The target was an acyl-CoA thioesterase from a Clostridiaceae bacterium, or possibly one domain of that enzyme. The binding site lay across several strands and their adjoining loops, and it was engaged by a helical minibinder of 88 residues.

Target sequence: MNNETKIAKYIHKVQYYETDQMQIVHHSNYFRFYEEARTAFMESVGLNYDVLEKHGIIIPVTSVSSDYIGVGLYPHELEIQSTIVKYTGVRMTVRYKVYDLMTGELINKGESNHAFVNKEFKPFAMQKEFPEYHQRFLDYTVTPDE

Starting binder sequence: GYSEKEVRKLMKNAEKLLIKAGADSDTVEDRLERQKDYHHRKRDEISEKELEEQAEEILMKFLGSKDVPGYEEVKEAMLEFLRAVINQ

Structure prediction before any mutation:
Amino acid sequence: MNNETKIAKYIHKVQYYETDQMQIVHHSNYFRFYEEARTAFMESVGLNYDVLEKHGIIIPVTSVSSDYIGVGLYPHELEIQSTIVKYTGVRMTVRYKVYDLMTGELINKGESNHAFVNKEFKPFAMQKEFPEYHQRFLDYTVTPDE
Amino acid sequence: GYSEKEVRKLMKNAEKLLIKAGADSDTVEDRLERQKDYHHRKRDEISEKELEEQAEEILMKFLGSKDVPGYEEVKEAMLEFLRAVINQ
Repeated sequence: MNNETKIAKYIHKVQYYETDQMQIVHHSNYFRFYEEARTAFMESVGLNYDVLEKHGIIIPVTSVSSDYIGVGLYPHELEIQSTIVKYTGVRMTVRYKVYDLMTGELINKGESNHAFVNKEFKPFAMQKEFPEYHQRFLDYTVTPDE
Repeated sequence: GYSEKEVRKLMKNAEKLLIKAGADSDTVEDRLERQKDYHHRKRDEISEKELEEQAEEILMKFLGSKDVPGYEEVKEAMLEFLRAVINQ
């Protein structure tokens, strides 16, 4: 697969309750948009969180960051693009780009970092214990420079 | 209806006029490409009045102000482009 097929796109229609004043999306809601987009991405490629958790694969967020470039507006539609940019079997990094679909403007960029732990919240190696899931994460991780 | 070739010609004209009016040359092409895709997808839902309102909003995002040389010329070019997209 080329990198283009590894970019997941999720459309979020801004809701009034997500805004502060002047119909502007409150900055904290971008973390929720990232989670929605990442969850949809994972489901689309057969890495559903509920299935992984049944197998004892827990993927907590260890950090998240956001760069606020422009503003999201009610009632615009936002496209959140999710990309797995790094995966080692013990760590994963997902990057996000948020576009206002009507104006075409890039309004936000973000990143989340994740660890792979078991039900006791201890690290483990995906390659050794879940080789098929490990390969699937690898298959959907973008190649650097492309 | 408009052909893809005619739409692309109108898009390039809009790009040229936007850059001349002060839009960021590094992002204009990508943003117009997204607007083309959006308006094509919404073509059966957008009235002419709504299209004019959206064109004004889009221009404000590109230019930051109506107080730029050639604003009305770039507005007409943008509308011609978007009308062609929705009638493609």

All structures and binding effects described here were computed, not measured.

The site centered on the target loop Leu101, Met102 and Thr103, bordered by the strand residues Tyr99, Gly104 and Glu105, with His76 and Glu77 nearby. In helix 2 of the starting binder, Arg31 lay against target Gly104 and Glu105. Binder Arg34 formed a salt bridge with target Glu79 and rested on Tyr99 and Gly104, hydrogen bonding to the tyrosine. Farther along that helix, Gln35 met target Thr103, Tyr38 covered target Leu101 and Met102, and Arg41 and Lys42 paired with target Glu77. From binder helix 3, Gln54, Glu57 and Ile58 gathered around target Met102, with Glu57 also reaching target His76, while Lys61 spanned target Thr103 and Glu105.

Each variant was made from, and compared with, the best design so far, termed the template.

## Variant 1: Y38V

With Y38V, the design was likely a poorer binder than the template. Binder Tyr38 had laid its ring against target Leu101 and Met102, whereas the variant could not be placed on the target with confidence. Valine is hydrophobic but much shorter, and probably could not cover this nonpolar patch.

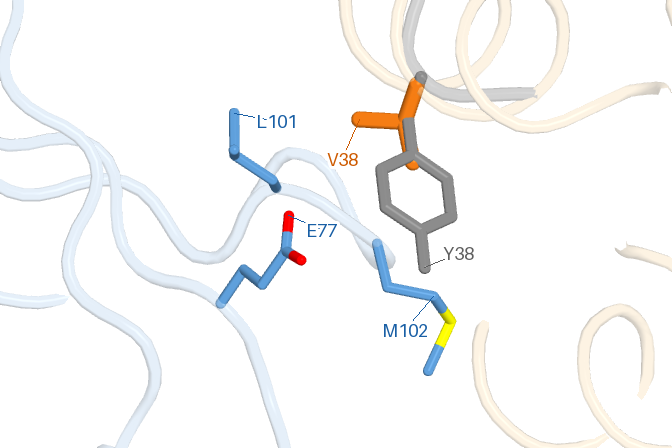
Y38V superimposed on the earlier pose, with the old side chain in gray, the new one in orange, and target Glu77, Leu101 and Met102 in blue. In every panel, a dashed line is a polar contact in that particular model; only those that persist from model to model count as bonds in the text.

## Variant 2: R31Y+Q35V+E57R

Introduced into the template, R31Y+Q35V+E57R impaired predicted binding. The original residues had supplied, respectively, packing against target Gly104 and Glu105, a hydrogen bond to the Thr103 backbone, and a hydrogen bond to His76. No reliable binding mode emerged for the variant, and the loss could not be assigned to any one mutation.

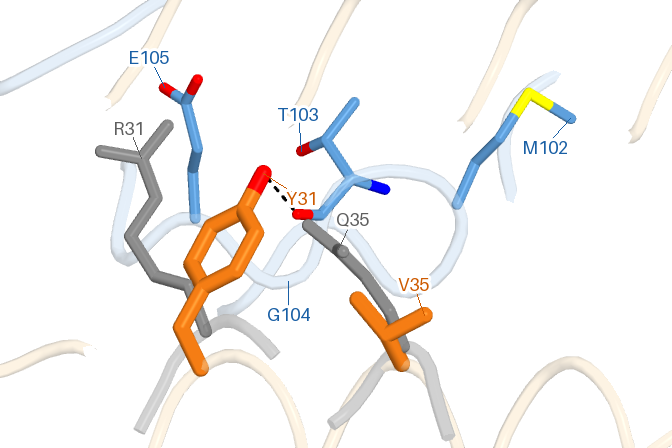
R31Y and Q35V beside target Met102, Thr103, Gly104 and Glu105.

## Variant 3: E57G

The E57G mutation was expected to leave the binder less able to bind the target. Binder Glu57 had hydrogen bonded to target His76 and leaned on Met102, and without it the binder's position became uncertain. Glycine offers no side chain for either interaction and also tends to loosen helices, so either effect may have contributed.

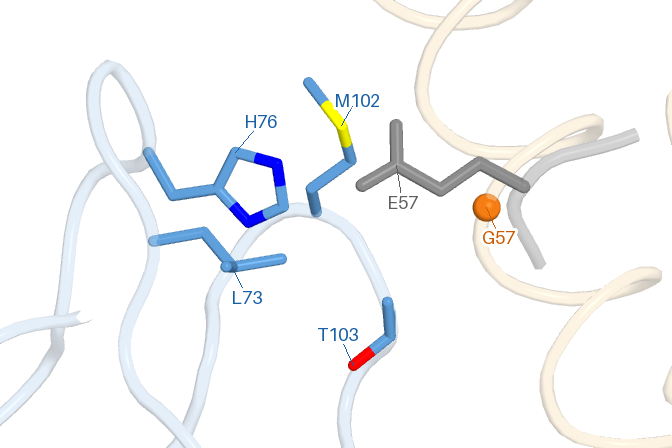
E57G with target Leu73, His76, Met102 and Thr103.

## Variant 4: Q35R

When Q35R was compared with the template, the predicted advantage lay with the template. Binder Gln35 had rested against target Thr103 and hydrogen bonded to its backbone, but arginine gave no well-defined complex. A longer, charged side chain may have been hard to accommodate so near the target loop.

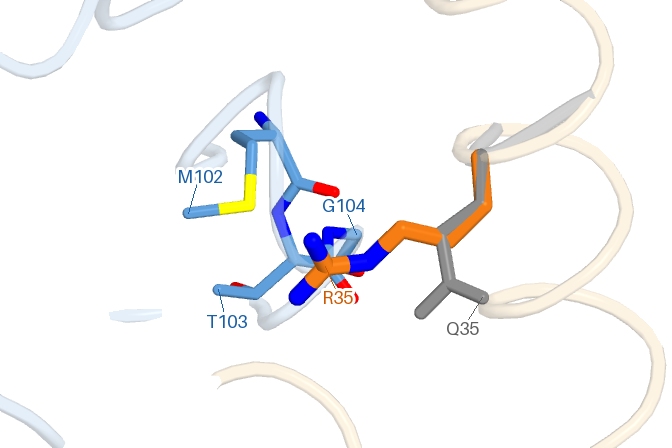
Q35R superimposed on the earlier pose, near target Met102, Thr103 and Gly104.

## Variant 5: S25P

In silico, S25P raised the expected affinity for the target. Neither serine nor proline at this binder loop position made a lasting target contact, so the contacts did not explain the gain. Proline restricts the backbone and may have steadied the loop leading into helix 2. This variant became the template.

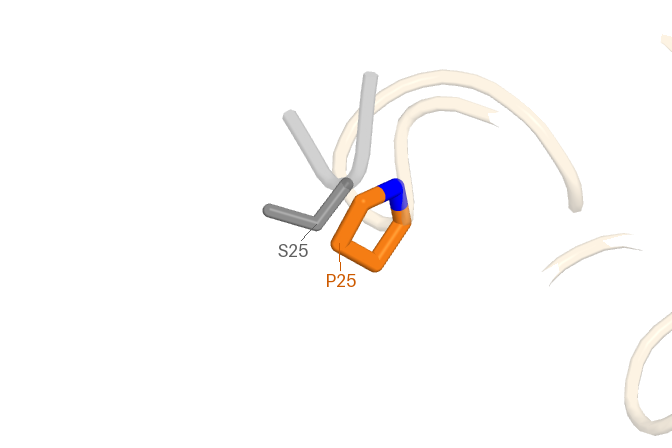
S25P in a binder loop, with no target residue close enough to be drawn.

## Variant 6: Q35I+M60A

When Q35I+M60A was modeled, the complex was stabilized. Binder Ile35 stayed against target Thr103 while giving up the glutamine's hydrogen bond, and binder Arg34 gained a hydrogen bond to the backbone of target Gly104. Position 60, in helix 3, had no persistent target contact before or after. A branched nonpolar side chain plausibly suited the threonine's methyl group, although this comparison alone could not separate the mutations. Both were carried forward.

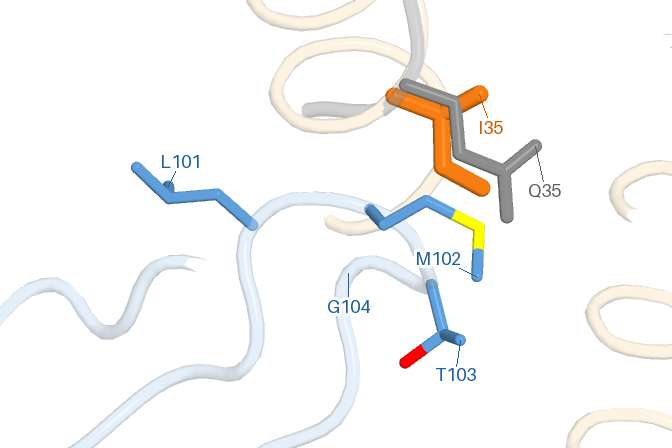
Q35I beside target Leu101, Met102, Thr103 and Gly104.

## Variant 7: R34M+I35R+Q54F

With R34M+I35R+Q54F, the design was likely a far poorer binder than the template. Binder Arg34 had engaged target Tyr99 and Gly104, Ile35 had met target Thr103, and Gln54 had touched target Met102. The variant had no dependable placement. Methionine could not reproduce the arginine's hydrogen bond, position 35 acquired a charge, and phenylalanine added bulk, but their shares in the loss were unresolved.

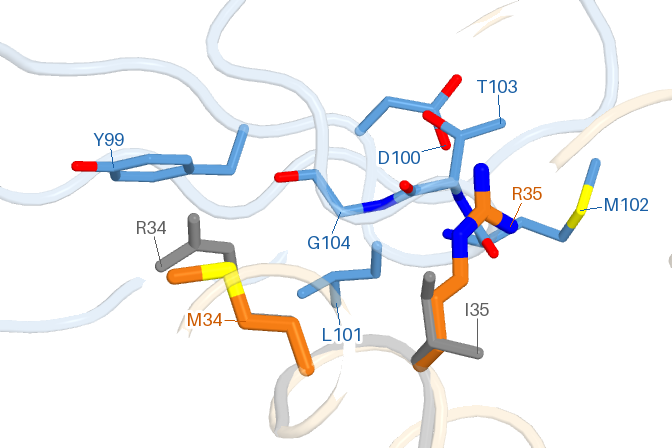
R34M and I35R superimposed on the earlier pose, with target Tyr99 through Gly104.

## Variant 8: K42M+Q54M

Swapped into the template, K42M+Q54M weakened computed binding. The salt bridge from binder Lys42 to target Glu77 gave way to a glancing contact, and binder Met54 only grazed target Met102. Elsewhere, binder Tyr38 and His39 gained contact with target Glu77 and Met102, respectively. However, binder Arg34 lost its packing against target Gly104, as did binder Glu57 and Ile58 against target Met102. Changes across both helices suggested a shift to a less favorable seating.

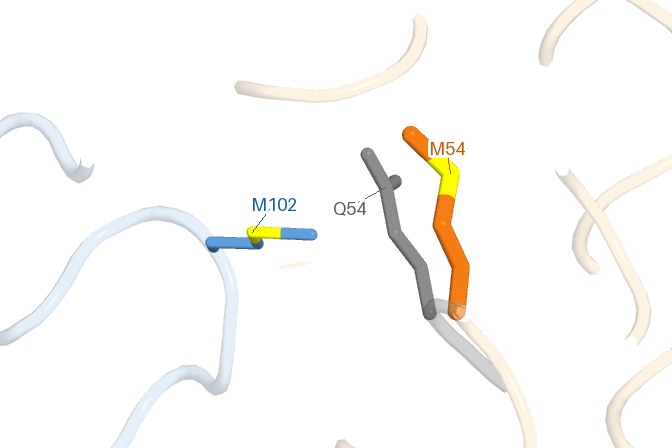
Q54M, from the double variant, beside target Met102.

## Variant 9: I35R

The I35R mutation was predicted to leave the binder far less able to bind the target. The fit of binder Ile35 against target Thr103 was replaced by an unresolved binding mode. Arginine had now fared worse than both glutamine and isoleucine here, which suggested a poor tolerance for its length or charge. It could have accounted for the loss in variant 7, without showing that the other mutations there were harmless.

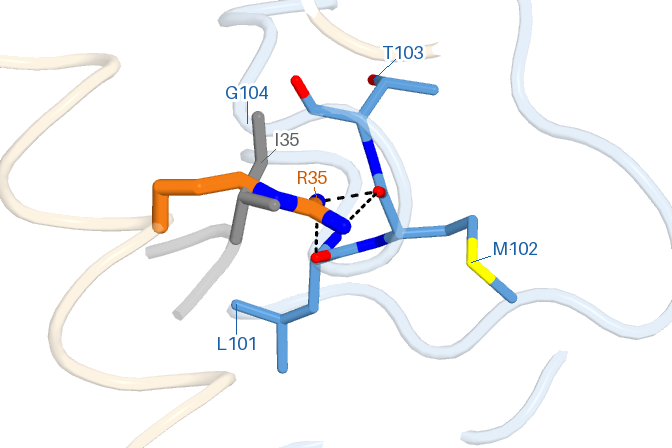
I35R beside target Leu101, Met102, Thr103 and Gly104.

## Variant 10: K42F

Between K42F and the template, predicted binding favored the template by a wide margin. Binder Lys42, late in helix 2, had formed a salt bridge with target Glu77, and no convincing complex was obtained with phenylalanine. An aromatic ring cannot balance a carboxylate's charge, so lost charge pairing was a plausible cause, perhaps compounded by bulk.

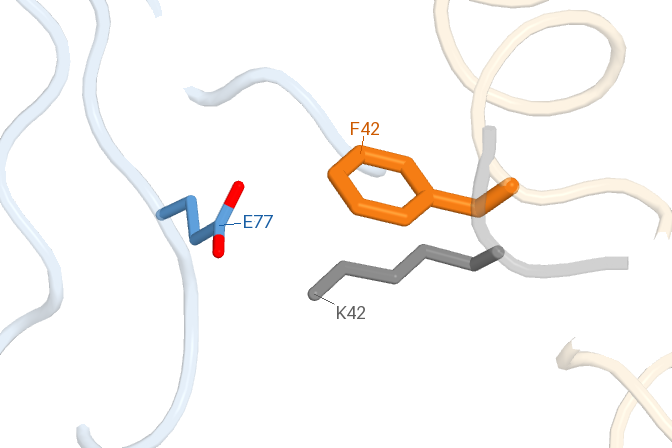
K42F beside target Glu77.

## Variant 11: Q54N

In silico, Q54N left affinity about the same. Binder Asn54 lay against target Met102 just as glutamine had, suggesting that an amide shorter by one methylene group served equally well. The template was kept, with Gln54.

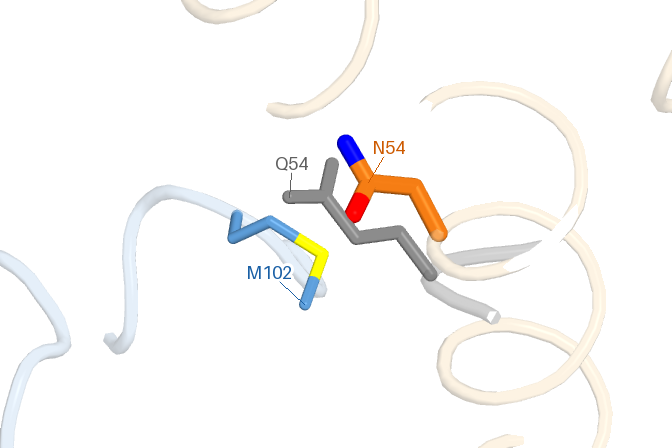
Q54N beside target Met102.

## Variant 12: A60M

When A60M was modeled, the stability of the complex was essentially unaffected. Neither residue at binder position 60 engaged the target consistently. Because this mutation reversed half of variant 6 at no evident cost, it pointed to Q35I as the source of that earlier gain. The template retained Ala60.

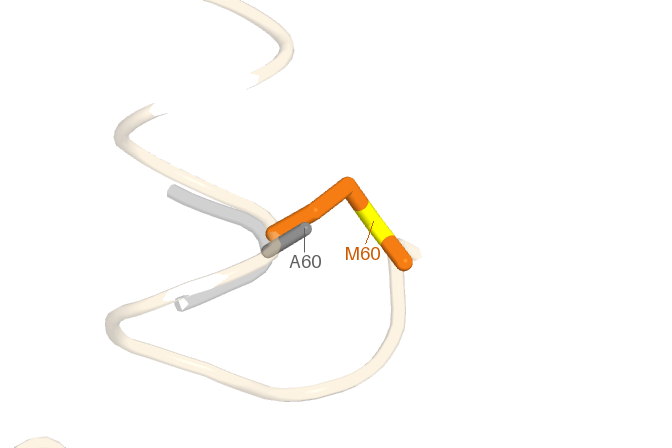
A60M in binder helix 3, with no target residue near enough to be drawn.

## Variant 13: Q54M

With Q54M alone, the design was likely a much poorer binder than the template. Unlike glutamine, binder Met54 held no lasting contact with the target. Binder Glu57 and Ile58 also came away from target Met102, although binder Tyr38 gained contact with target Glu77. Matching a nonpolar target residue with another was therefore not enough, and an amide may have seated helix 3 better. The contacts did not explain why the loss was smaller alongside K42M in variant 8.

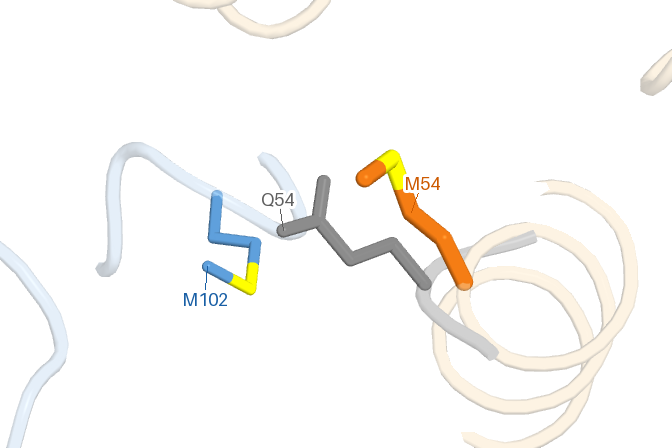
Q54M as a single mutation, beside target Met102.

## Variant 14: K61W

Placed in the template, K61W severely impaired predicted binding. Binder Lys61, in helix 3, had lain along target Thr103, whereas the tryptophan variant could not be positioned reliably. The large, rigid indole may have crowded this part of the site, and it offered no complementary charge to nearby target Glu105.

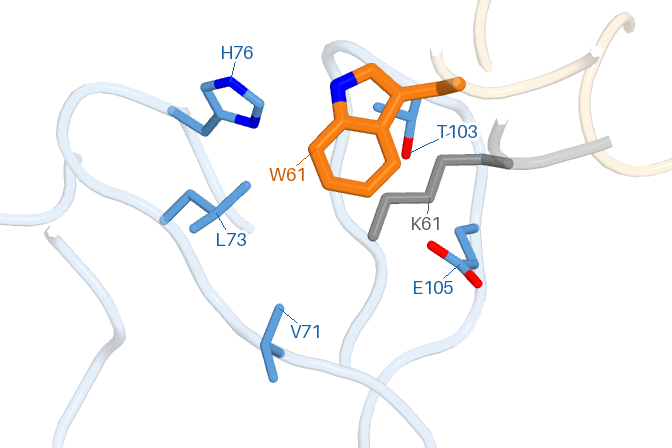
K61W with target Val71, Leu73, His76, Thr103 and Glu105.

## Variant 15: K61N

The K61N mutation was expected to leave the binder better able to bind the target. Binder Asn61 preserved the contact with target Thr103 and added a hydrogen bond to Glu105. Binder Arg31 also gained a hydrogen bond to the target Thr103 backbone, while binder Ile58 lost its contact with target Met102. A compact polar group apparently suited this position better than a long charged one. The mutation was carried forward.

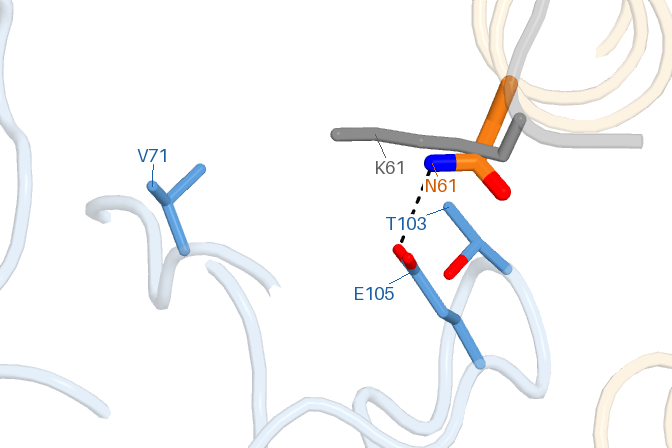
K61N with target Val71, Thr103 and Glu105.

## Variant 16: K16R+K49E+Q54N

Between K16R+K49E+Q54N and the template, the predicted advantage went to the variant. Binder Asn54 remained against target Met102, although binder Glu57 no longer packed there. Positions 16, in helix 1, and 49, in helix 3, made no sustained target contact in either form, so the contacts left the gain unexplained. Since Q54N had been neutral in an earlier template, the other mutations or the combination may have acted indirectly. All three were retained.

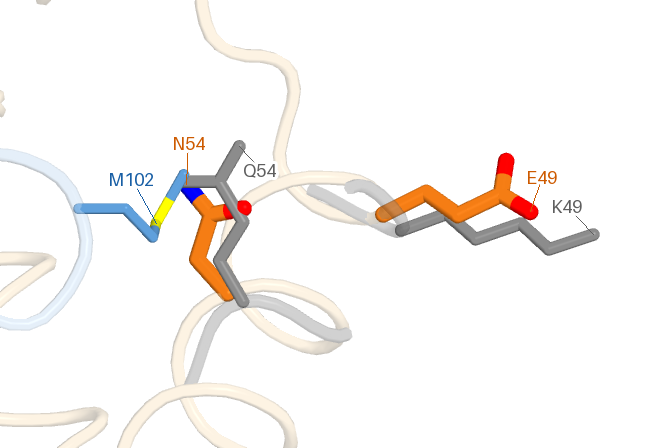
Q54N and K49E, shown with target Met102.

## Variant 17: D26E

In silico, D26E did not appreciably alter affinity. This binder loop position had no stable target contact with either aspartate or glutamate, and the exchange preserved the negative charge, consistent with a neutral result. The template was unchanged.

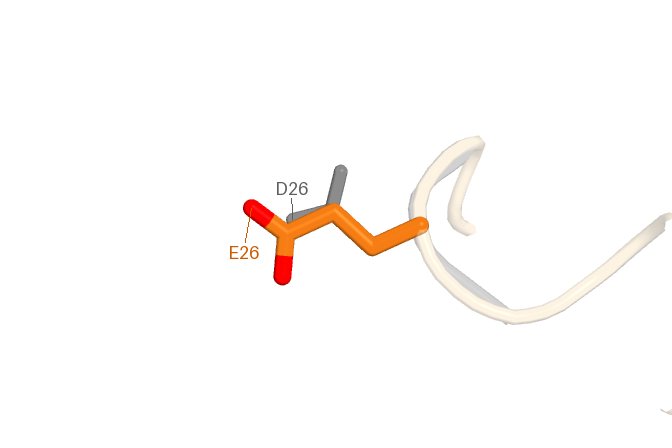
D26E in a binder loop, with no target residue close enough to appear.

## The resulting design

The best design overall was variant 16, which carried K16R+S25P+Q35I+K49E+Q54N+M60A+K61N relative to the start. It was predicted to bind far better than the starting design, and its interface was modeled with confidence.

Final binder sequence: GYSEKEVRKLMKNAERLLIKAGADPDTVEDRLERIKDYHHRKRDEISEEELEENAEEILANFLGSKDVPGYEEVKEAMLEFLRAVINQ

In this complex, binder Ile58 was again seen against target Met102, and binder Tyr38 reached target Glu77 as well as Leu101 and Met102. The initial salt bridge between binder Arg34 and target Glu79 was absent.

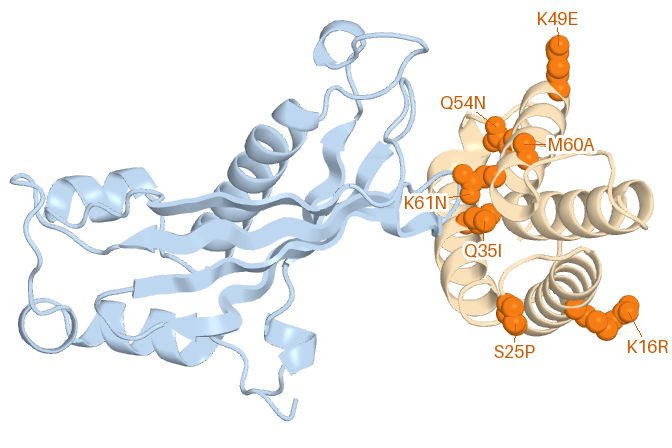
The whole final complex, with the target in pale blue, the binder in pale orange, and side chains that differ from the start as orange spheres.

## What the target asked of a binder

The predictions favored two helices packed around the target's Leu101 to Thr103 loop, with polar interactions on either side. On binder helix 2, they favored a branched nonpolar isoleucine at 35 against target Thr103, a tyrosine ring at 38 over target Leu101 and Met102, and a positive charge at 42 facing target Glu77. Binder Arg41 shared that glutamate, and binder Arg31 and Arg34 hydrogen bonded to the target backbone, although none of these arginines was varied alone.

On helix 3, the predictions favored glutamine or asparagine at 54 beside target Met102, glutamate at 57 for target His76, and a compact asparagine at 61 for target Thr103 and Glu105. Binder Ile58, never varied, added nonpolar contact. Away from the interface, proline at 25 was also favorable.

The predictions argued against shrinking binder positions 38 and 57 to valine and glycine, placing arginine at 35 or methionine at 54, and introducing large aromatic residues at 42 or 61. Added hydrophobicity appeared useful only where its shape fitted, as at position 35, while the positions facing the target's glutamates were best kept charged or polar.